The target is a bacterial HicB family antitoxin from a toxin-antitoxin system.

Target sequence: MSEFRPEISHYTYRVTWSADDQEFVATCAEFPSLSWLATSQIEALQGLQEMLREVIADMAEQELAIHAAEEGMSLNQYVLRKLSAA

Starting binder sequence: NVTGGPNEPLTTKLGRRDLLRATQDAYALANRFLRAAREGPEAGEAVRQRVISGLRDVLADARAIRRRAESATHRRQAQILIDFVEGAIRRLQ

Predicted complex (target, then binder):
């Protein structure tokens, strides 16, 4: 389909080791306040993606995540801008 | 990978999971206001104070999570949430 969709698989992910927690930490640039810790890299990434699906399920209908991505800004930056305009 | 036993303090274990929950709550609260505001100024005003109150609770949780966090990465993630929630409250007041 040619429809535009928010695809979390296209987000920019980072997985790093936390020596303090003895766990891997997954983060993504699009939602900088979110992270997921797990004992393996794959679990950390998968946990973050599952959380992202839950977080944006209601927001997909509102198009917040799509608009933030189209504007090239994080969701936090986008939400704060929208709150200022409301 | 350390997990708590039956007598492990809940605040230690919940600190890491609470960051996930706090983040979800912050976005849901902000979105609740934005949805109401799209319907009109009266609808936005009807929820404004309840959303601010909810965000203040999230802020307290995020600050507690940051205080308990032992890794620089986890502390930074909590601080990013704190900054976002403070910014949201300021814009809603």
């Amino acid at each position: 389909m040619s429809e535009f969709r928010p695809e979390i698989s296209h987000y920019t992910y980072r997985v790093t080791w936390s020596a303090d927690d003895q766990e891997f930490v997954a983060t993504c640039a699009e939602f900088p306040s979110l992270s997921w810790l797990a004992t393996s890299q794959i679990e950390a990434l998968q946990g973050l993606q599952e959380m992202l699906r839950e977080v944006i399920a209601d927001m997909a209908e509102q198009e917040l995540a799509i608009h933030a991505a189209e504007e090239g800004m994080s969701l936090n930056q986008y939400v704060l801008r929208k709150l200022s305009a409301a | 990978n350390v997990t708590g036993g039956p007598n492990e303090p809940l605040t230690t274990k919940l600190g890491r999971r609470d960051l996930l929950r706090a983040t979800q709550d912050a976005y849901a609260l902000a979105n609740r206001f934005l949805r109401a505001a799209r319907e009109g100024p009266e609808a936005g005003e009807a929820v404004r104070q309840r959303v601010i109150s909810g965000l203040r609770d999230v802020l307290a949780d995020a600050r507690a999570i940051r205080r308990r966090a032992e890794s620089a990465t986890h502390r930074r993630q909590a601080q990013i949430l704190i900054d976002f929630v403070e910014g949201a409250i300021r814009r809603l007041q």

All structures and changes in binding described here were predicted, not measured.

The first variant made p.Asn1His, p.Asn31Ile and p.Leu81Arg in the starting design, the initial parent sequence, and ranked lower. Binder Asn31, in helix 1, had rested against target Leu64, while binder Leu81, in helix 3, had grazed target Ser33. Binder Asn1 had no lasting contact. The variant could not be placed reliably on the target, leaving the responsible mutation unknown.

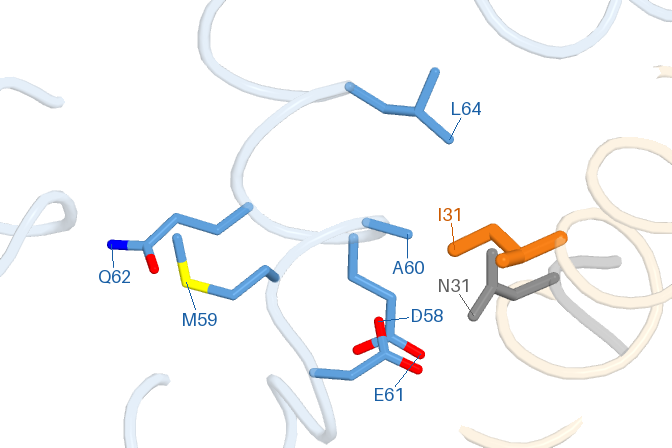
The p.Asn31Ile site, with the old side chain gray, the new one orange, and target residues including Met59 and Leu64 blue. These views use one predicted model apiece and draw its polar contacts as dashes; the text goes by what most predictions agree on, which may be fewer bonds.

Pairing p.Thr73Phe with p.Gln77Met had a negative predicted effect. In helix 3, Thr73 had met target Val25 and Gln77 had met target Ser35. Both polar side chains became hydrophobic, and no dependable complex emerged. Crowding by the ring or loss of the amide could have contributed.

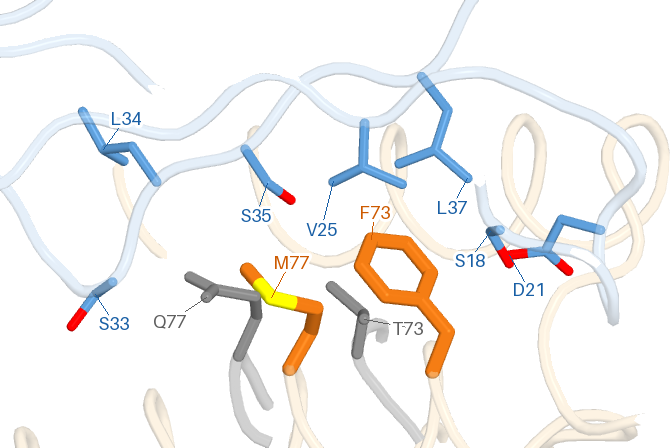
Mutations p.Thr73Phe and p.Gln77Met overlaid on the parent pose, near target Val25 and Ser35.

A variant with p.Leu19Asn, p.Tyr27Asp and p.Ser71Ala ranked lower. Tyr27, in binder helix 1, had lain against target Phe31 and Leu75 and hydrogen-bonded to target Asn76. The binder's loop residue Ser71 had hydrogen-bonded to target Asp21, whereas its Leu19 lacked a regular partner. Aspartate suits a hydrophobic patch poorly and alanine has no hydroxyl, so either might explain why the pose became uncertain.

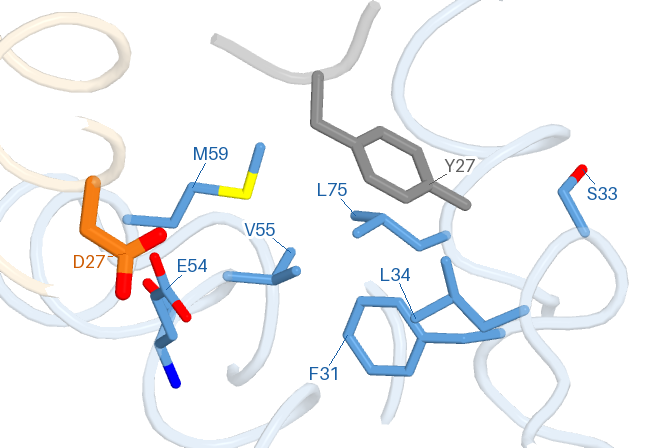
Mutation p.Tyr27Asp overlaid on the parent pose, near target Phe31 and Leu75.

The predicted effect of p.Tyr27Leu with p.Gln77Asn was negative. Leucine remained hydrophobic but could not replace the tyrosine's hydrogen bond to target Asn76, and asparagine shortened the reach toward target Ser35. Without a trustworthy pose, neither explanation could be confirmed.

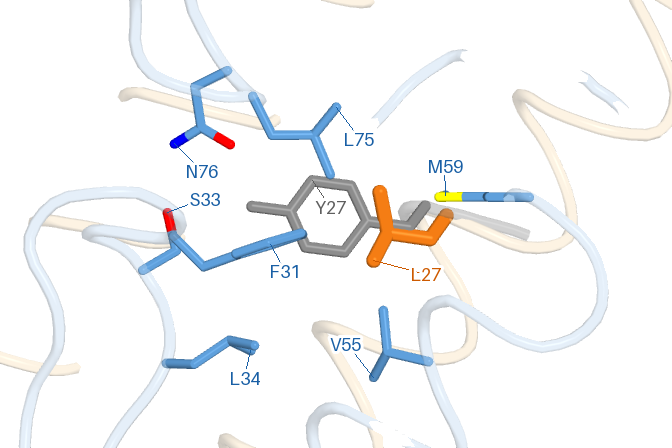
Mutation p.Tyr27Leu overlaid on the parent pose, beside target Phe31, Leu75 and Asn76.

Together, p.Arg35Tyr, p.Ile80Val and p.Arg91Asp ranked below the parent sequence. In binder helix 3, Arg91 had stretched along target Leu80 and Leu83, hydrogen-bonding to the target's Leu80 backbone and Ser84. Binder Ile80 had covered target Pro32 and Ser33, while binder Arg35 had no stable contact. The new placement was unresolved, but a short, charged aspartate probably suited the leucines poorly.

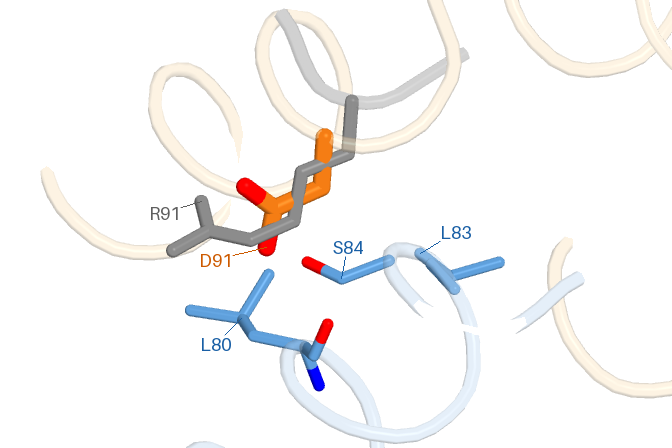
Mutation p.Arg91Asp overlaid on the parent pose, with target Leu80, Leu83 and Ser84.

For p.Leu81Glu plus p.Leu92Gln, the predicted effect was negative. Leu92, near the binder's end, had leaned on target Leu83, and binder Leu81 had brushed target Ser33. Making both polar may have removed useful hydrophobic surface, though no convincing complex was available to show it.

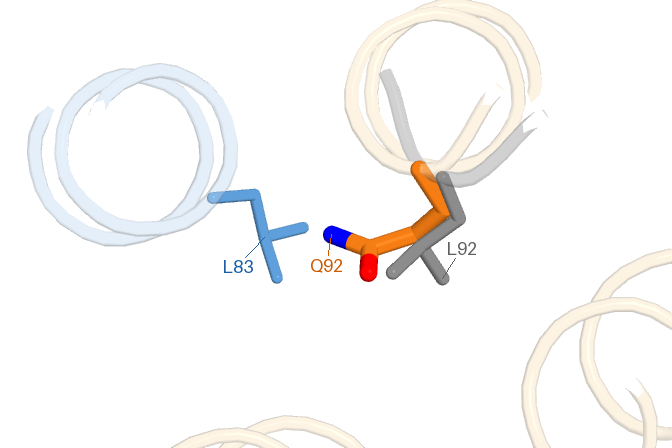
Mutation p.Leu92Gln overlaid on the parent pose, beside target Leu83.

Combining p.Asn31Phe, p.Arg75Ile and p.Ile80Val left the ranking about level. Binder residue 31 switched from target Leu64 to Met59, and binder residue 75 stayed unengaged. The smaller Val80 gave up target Pro32 and Ser33 and only skimmed target Asn76. These changes were either tolerated or offset one another, and the parent sequence was retained.

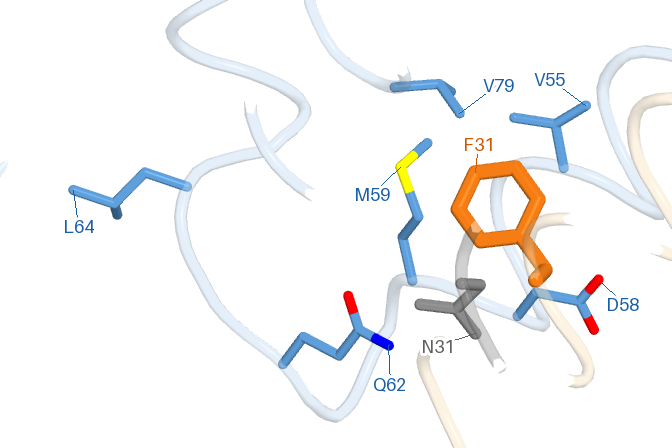
Mutation p.Asn31Phe among target residues including Met59 and Leu64.

With p.Tyr27Lys, p.Leu34Met and p.Arg91Ala, the variant ranked lower. Leu34, in binder helix 1, had sat against target Lys82 and Leu83. Methionine was a fairly conservative replacement, but the other mutations removed the ring facing target Phe31 and the long side chain beside target Leu80. The pose was indeterminate, and the three effects could not be separated.

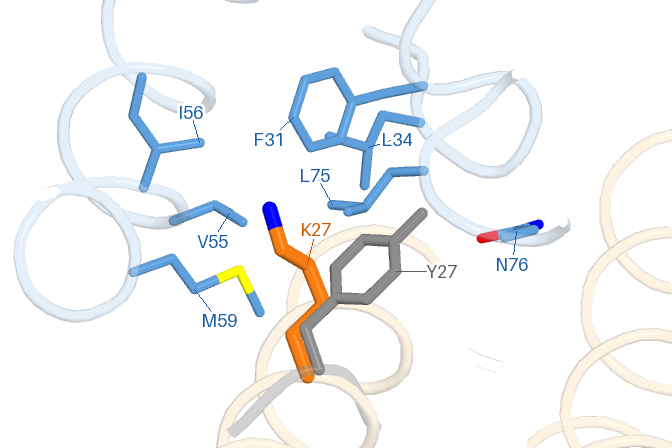
Mutation p.Tyr27Lys overlaid on the parent pose, near target Phe31, Leu75 and Asn76.

The mutations p.Asn1Leu, p.Glu70Tyr and p.Gln77Thr had a negative predicted effect. Of these binder positions, only Gln77 had touched the target consistently, at its Ser35. Threonine may have been too short, although the two loop mutations could also explain the lack of a reliable pose.

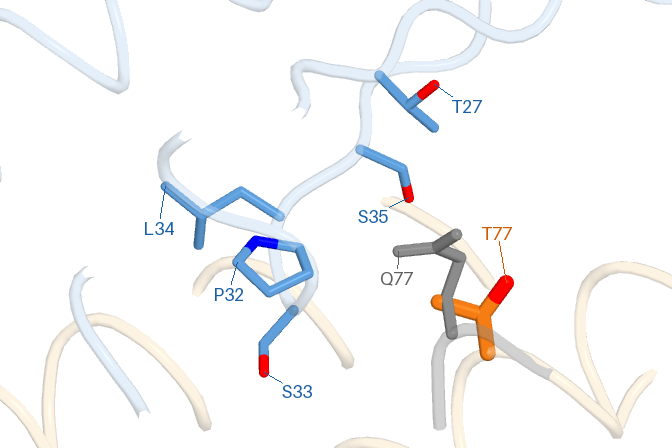
Mutation p.Gln77Thr overlaid on the parent pose, alongside target Pro32 through Ser35.

The variant carrying p.Arg50Asp and p.Arg90Glu ranked far higher and became the parent sequence. Neither binder position, in helices 2 and 3 respectively, held a target contact before or after. Elsewhere, binder Gln77 gained a hydrogen bond to target Ser35. Reversing two charges may have eased repulsion within this arginine-rich binder, but the contacts alone did not account for so large a gain.

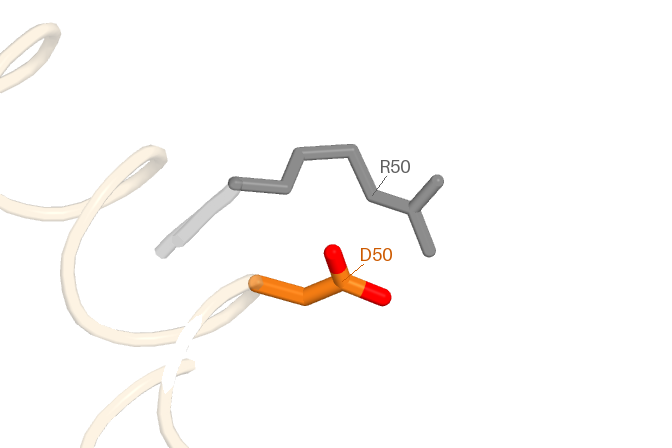
Mutation p.Arg50Asp, with no target residue near enough to draw.

On this new background, p.Ala37Leu with p.Ser71Asp had a strongly negative predicted effect. Ala37, in binder helix 1, had just reached target Ala86, and binder Ser71 had hydrogen-bonded to target Asp21. No credible placement remained. Facing aspartates would be expected to repel, and the bulkier leucine may also have fitted poorly.

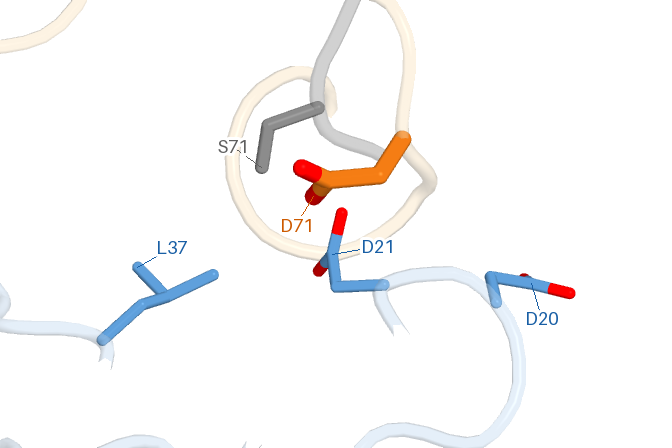
Mutation p.Ser71Asp overlaid on the parent pose, near target Asp20 and Asp21.

Introducing p.Tyr27Phe and p.Phe33Val sent the ranking far lower. Binder Phe27 kept contact with target Glu61 and Leu75 and added target Val79, but lost target Phe31 and the hydrogen bond to target Asn76. Further along helix 1, Val33 retained target Leu83 but not Ala86. Binder Gln77 also lost its bond to target Ser35. The missing hydroxyl, the missing ring at position 33, or both may have mattered.

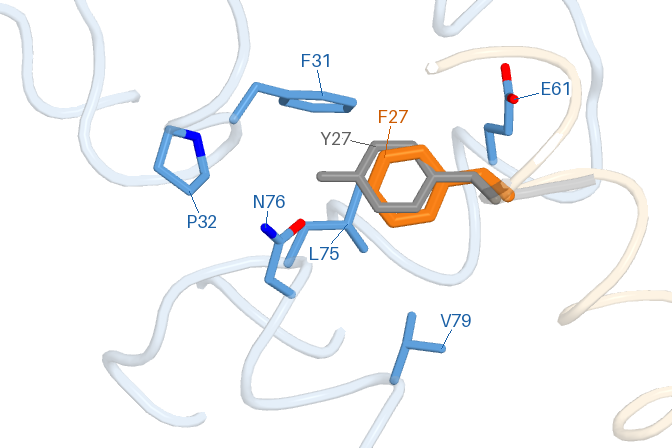
Mutation p.Tyr27Phe with target Phe31, Glu61, Leu75, Asn76 and Val79.

The predicted effect of p.Leu19Ser and p.Leu92Asn was strongly negative. Binder residue 19 lost its faint touch on target Ser33, and binder Asn92 scarcely reached target Leu83. Binder Ile80 gained contact with target Ser33, but the backbones of binder Ala72 and Thr73 lost hydrogen bonds to target Asp21. Replacing the leucines with smaller polar residues may thus have shifted helix 3.

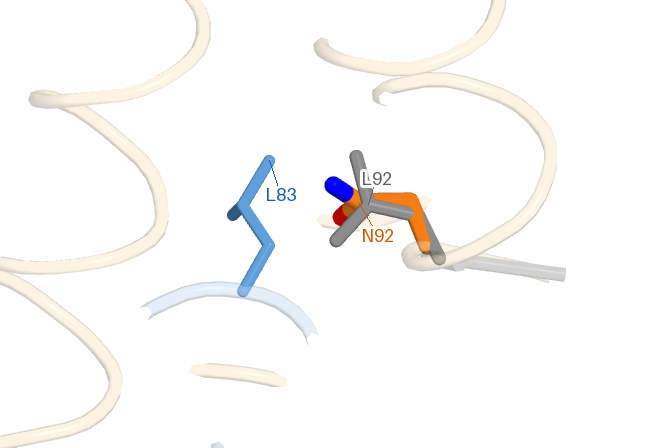
Mutation p.Leu92Asn beside target Leu83.

The pair p.Ser53Ala and p.Glu86Gln was roughly neutral and was not kept. These mild substitutions, in binder helices 2 and 3, involved no persistent target contact before or after, consistent with the unchanged ranking.

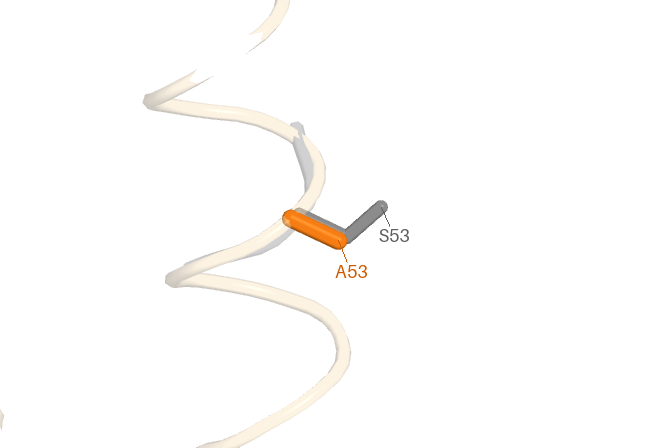
Mutation p.Ser53Ala, with no target residue within drawing range.

For p.Glu8Thr, p.Leu14Glu and p.Arg32Glu, the predicted effect was strongly positive, and all three entered the parent sequence. Binder position 8 lay in a loop and the others in helix 1. None engaged the target steadily in either form, so direct contacts did not explain the result. The binder's net positive charge fell again, but because the target is acidic overall, simple attraction between opposite net charges was an unlikely cause.

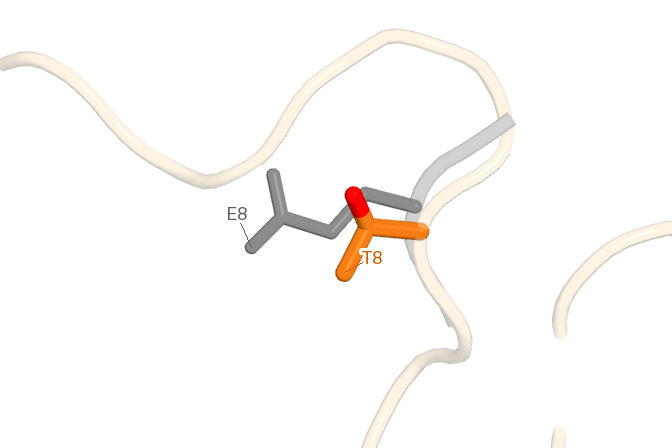
Mutation p.Glu8Thr, with no target residue close enough to appear.

A variant bearing p.Arg16Lys and p.Ala88Leu ranked far lower. Arg16, in binder helix 1, had lain against target Trp36 and Met51, whereas lysine kept only the tryptophan. In helix 3, Leu88 pressed more fully on target Leu80 and Leu83 than alanine had. Binder Arg38 gained a salt bridge to target Glu63, while binder Gln77 lost a backbone hydrogen bond to target Ser33. The added bulk may have displaced the helix, or arginine's broad, flat tip may have been missed.

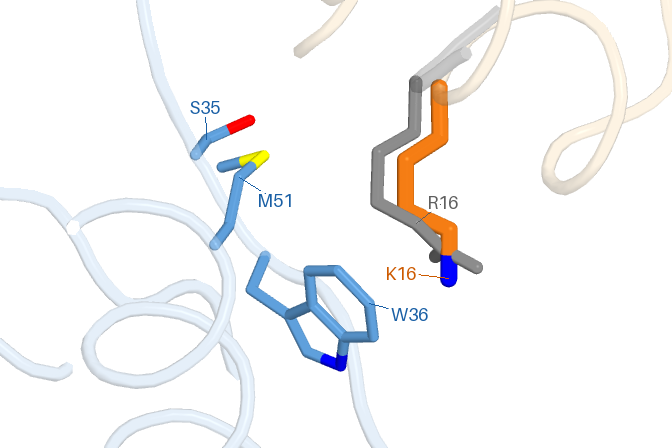
Mutation p.Arg16Lys near target Ser35, Trp36 and Met51.

The combination of p.Asn31His, p.Leu34Glu and p.Arg91Gln had a negative predicted effect. Binder His31 kept target Leu64 and added target Glu61, and binder Arg38 formed a salt bridge with target Glu63. However, binder Glu34 lost target Leu83 and only grazed target Lys82. Binder Gln91 touched target Leu83 and Ser84, without arginine's hydrogen bonds or its contact with target Leu80. Poorer coverage of the target's leucines plausibly outweighed the gains.

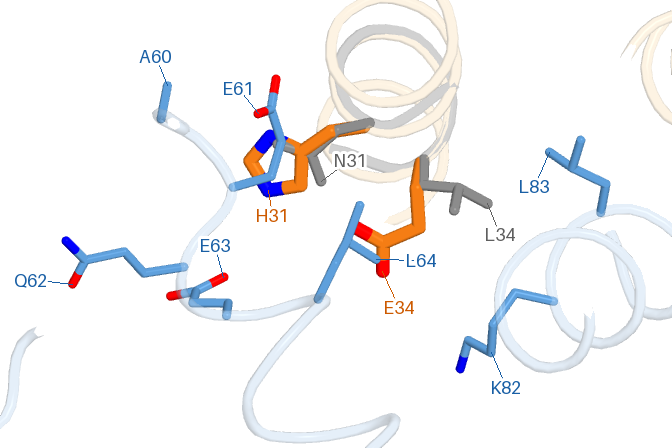
Mutations p.Asn31His and p.Leu34Glu with target Glu61, Leu64, Lys82 and Leu83.

With p.Phe84Tyr and p.Arg91Leu, the ranking was essentially unchanged, and the parent sequence stood. In binder helix 3, Tyr84 preserved the ring's contacts with target Asn76, Val79 and Leu80. Binder Leu91 covered target Leu80, Leu83 and Ser84 without hydrogen bonds, while binder Leu92 lost target Leu83. This suggested that nonpolar packing at position 91 could stand in for arginine, although tyrosine may have compensated.

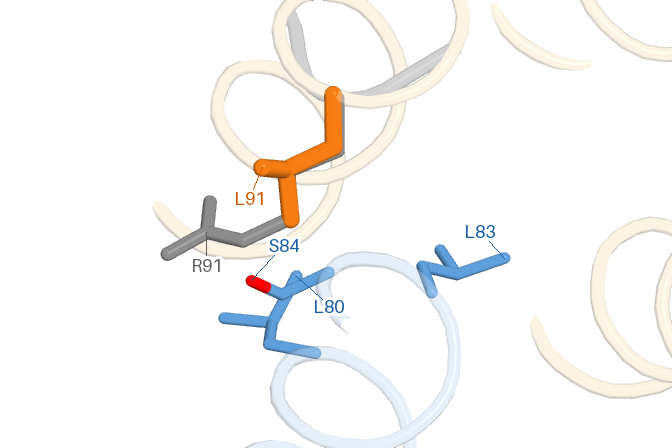
Mutation p.Arg91Leu against target Leu80, Leu83 and Ser84.

The best design carried p.Glu8Thr, p.Leu14Glu, p.Arg32Glu, p.Arg50Asp and p.Arg90Glu. It ranked far higher than the start, with a confidently predicted interface.

Final binder sequence: NVTGGPNTPLTTKEGRRDLLRATQDAYALANEFLRAAREGPEAGEAVRQDVISGLRDVLADARAIRRRAESATHRRQAQILIDFVEGAIERLQ

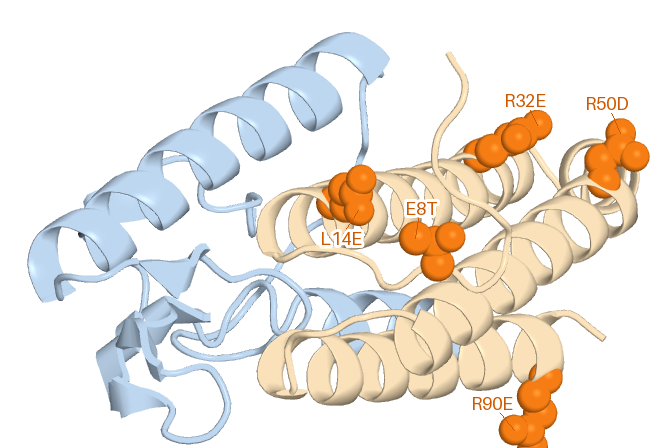
The whole final complex, with the target pale blue, the binder pale orange and side chains differing from the start as orange spheres.

The predictions favored preserving the binding face of helices 1 and 3. That meant binder Tyr27, with its ring against target Phe31 and Leu75 and its hydrogen bond to target Asn76, and binder Arg16 against target Trp36 and Met51. The target helix around Leu80 and Leu83 was best matched by the binder's hydrophobic Phe33, Leu34 and Leu92, an aromatic residue at 84, and arginine or possibly leucine at 91. Polar contacts came from binder Ser71 through Thr73 at target Asp21, and from binder Gln77 along target Pro32 through Ser35.

The predictions disfavored variants that replaced binder Tyr27 or Gln77, placed an acid opposite target Asp21, made binder Leu34 or Leu92 polar, or paired lysine at 16 with leucine at 88. Because mutations always came in groups, each of these preferences remained an inference. Both large predicted gains came from leaving the contact residues intact and making changes elsewhere that, taken together, reduced the binder's positive charge.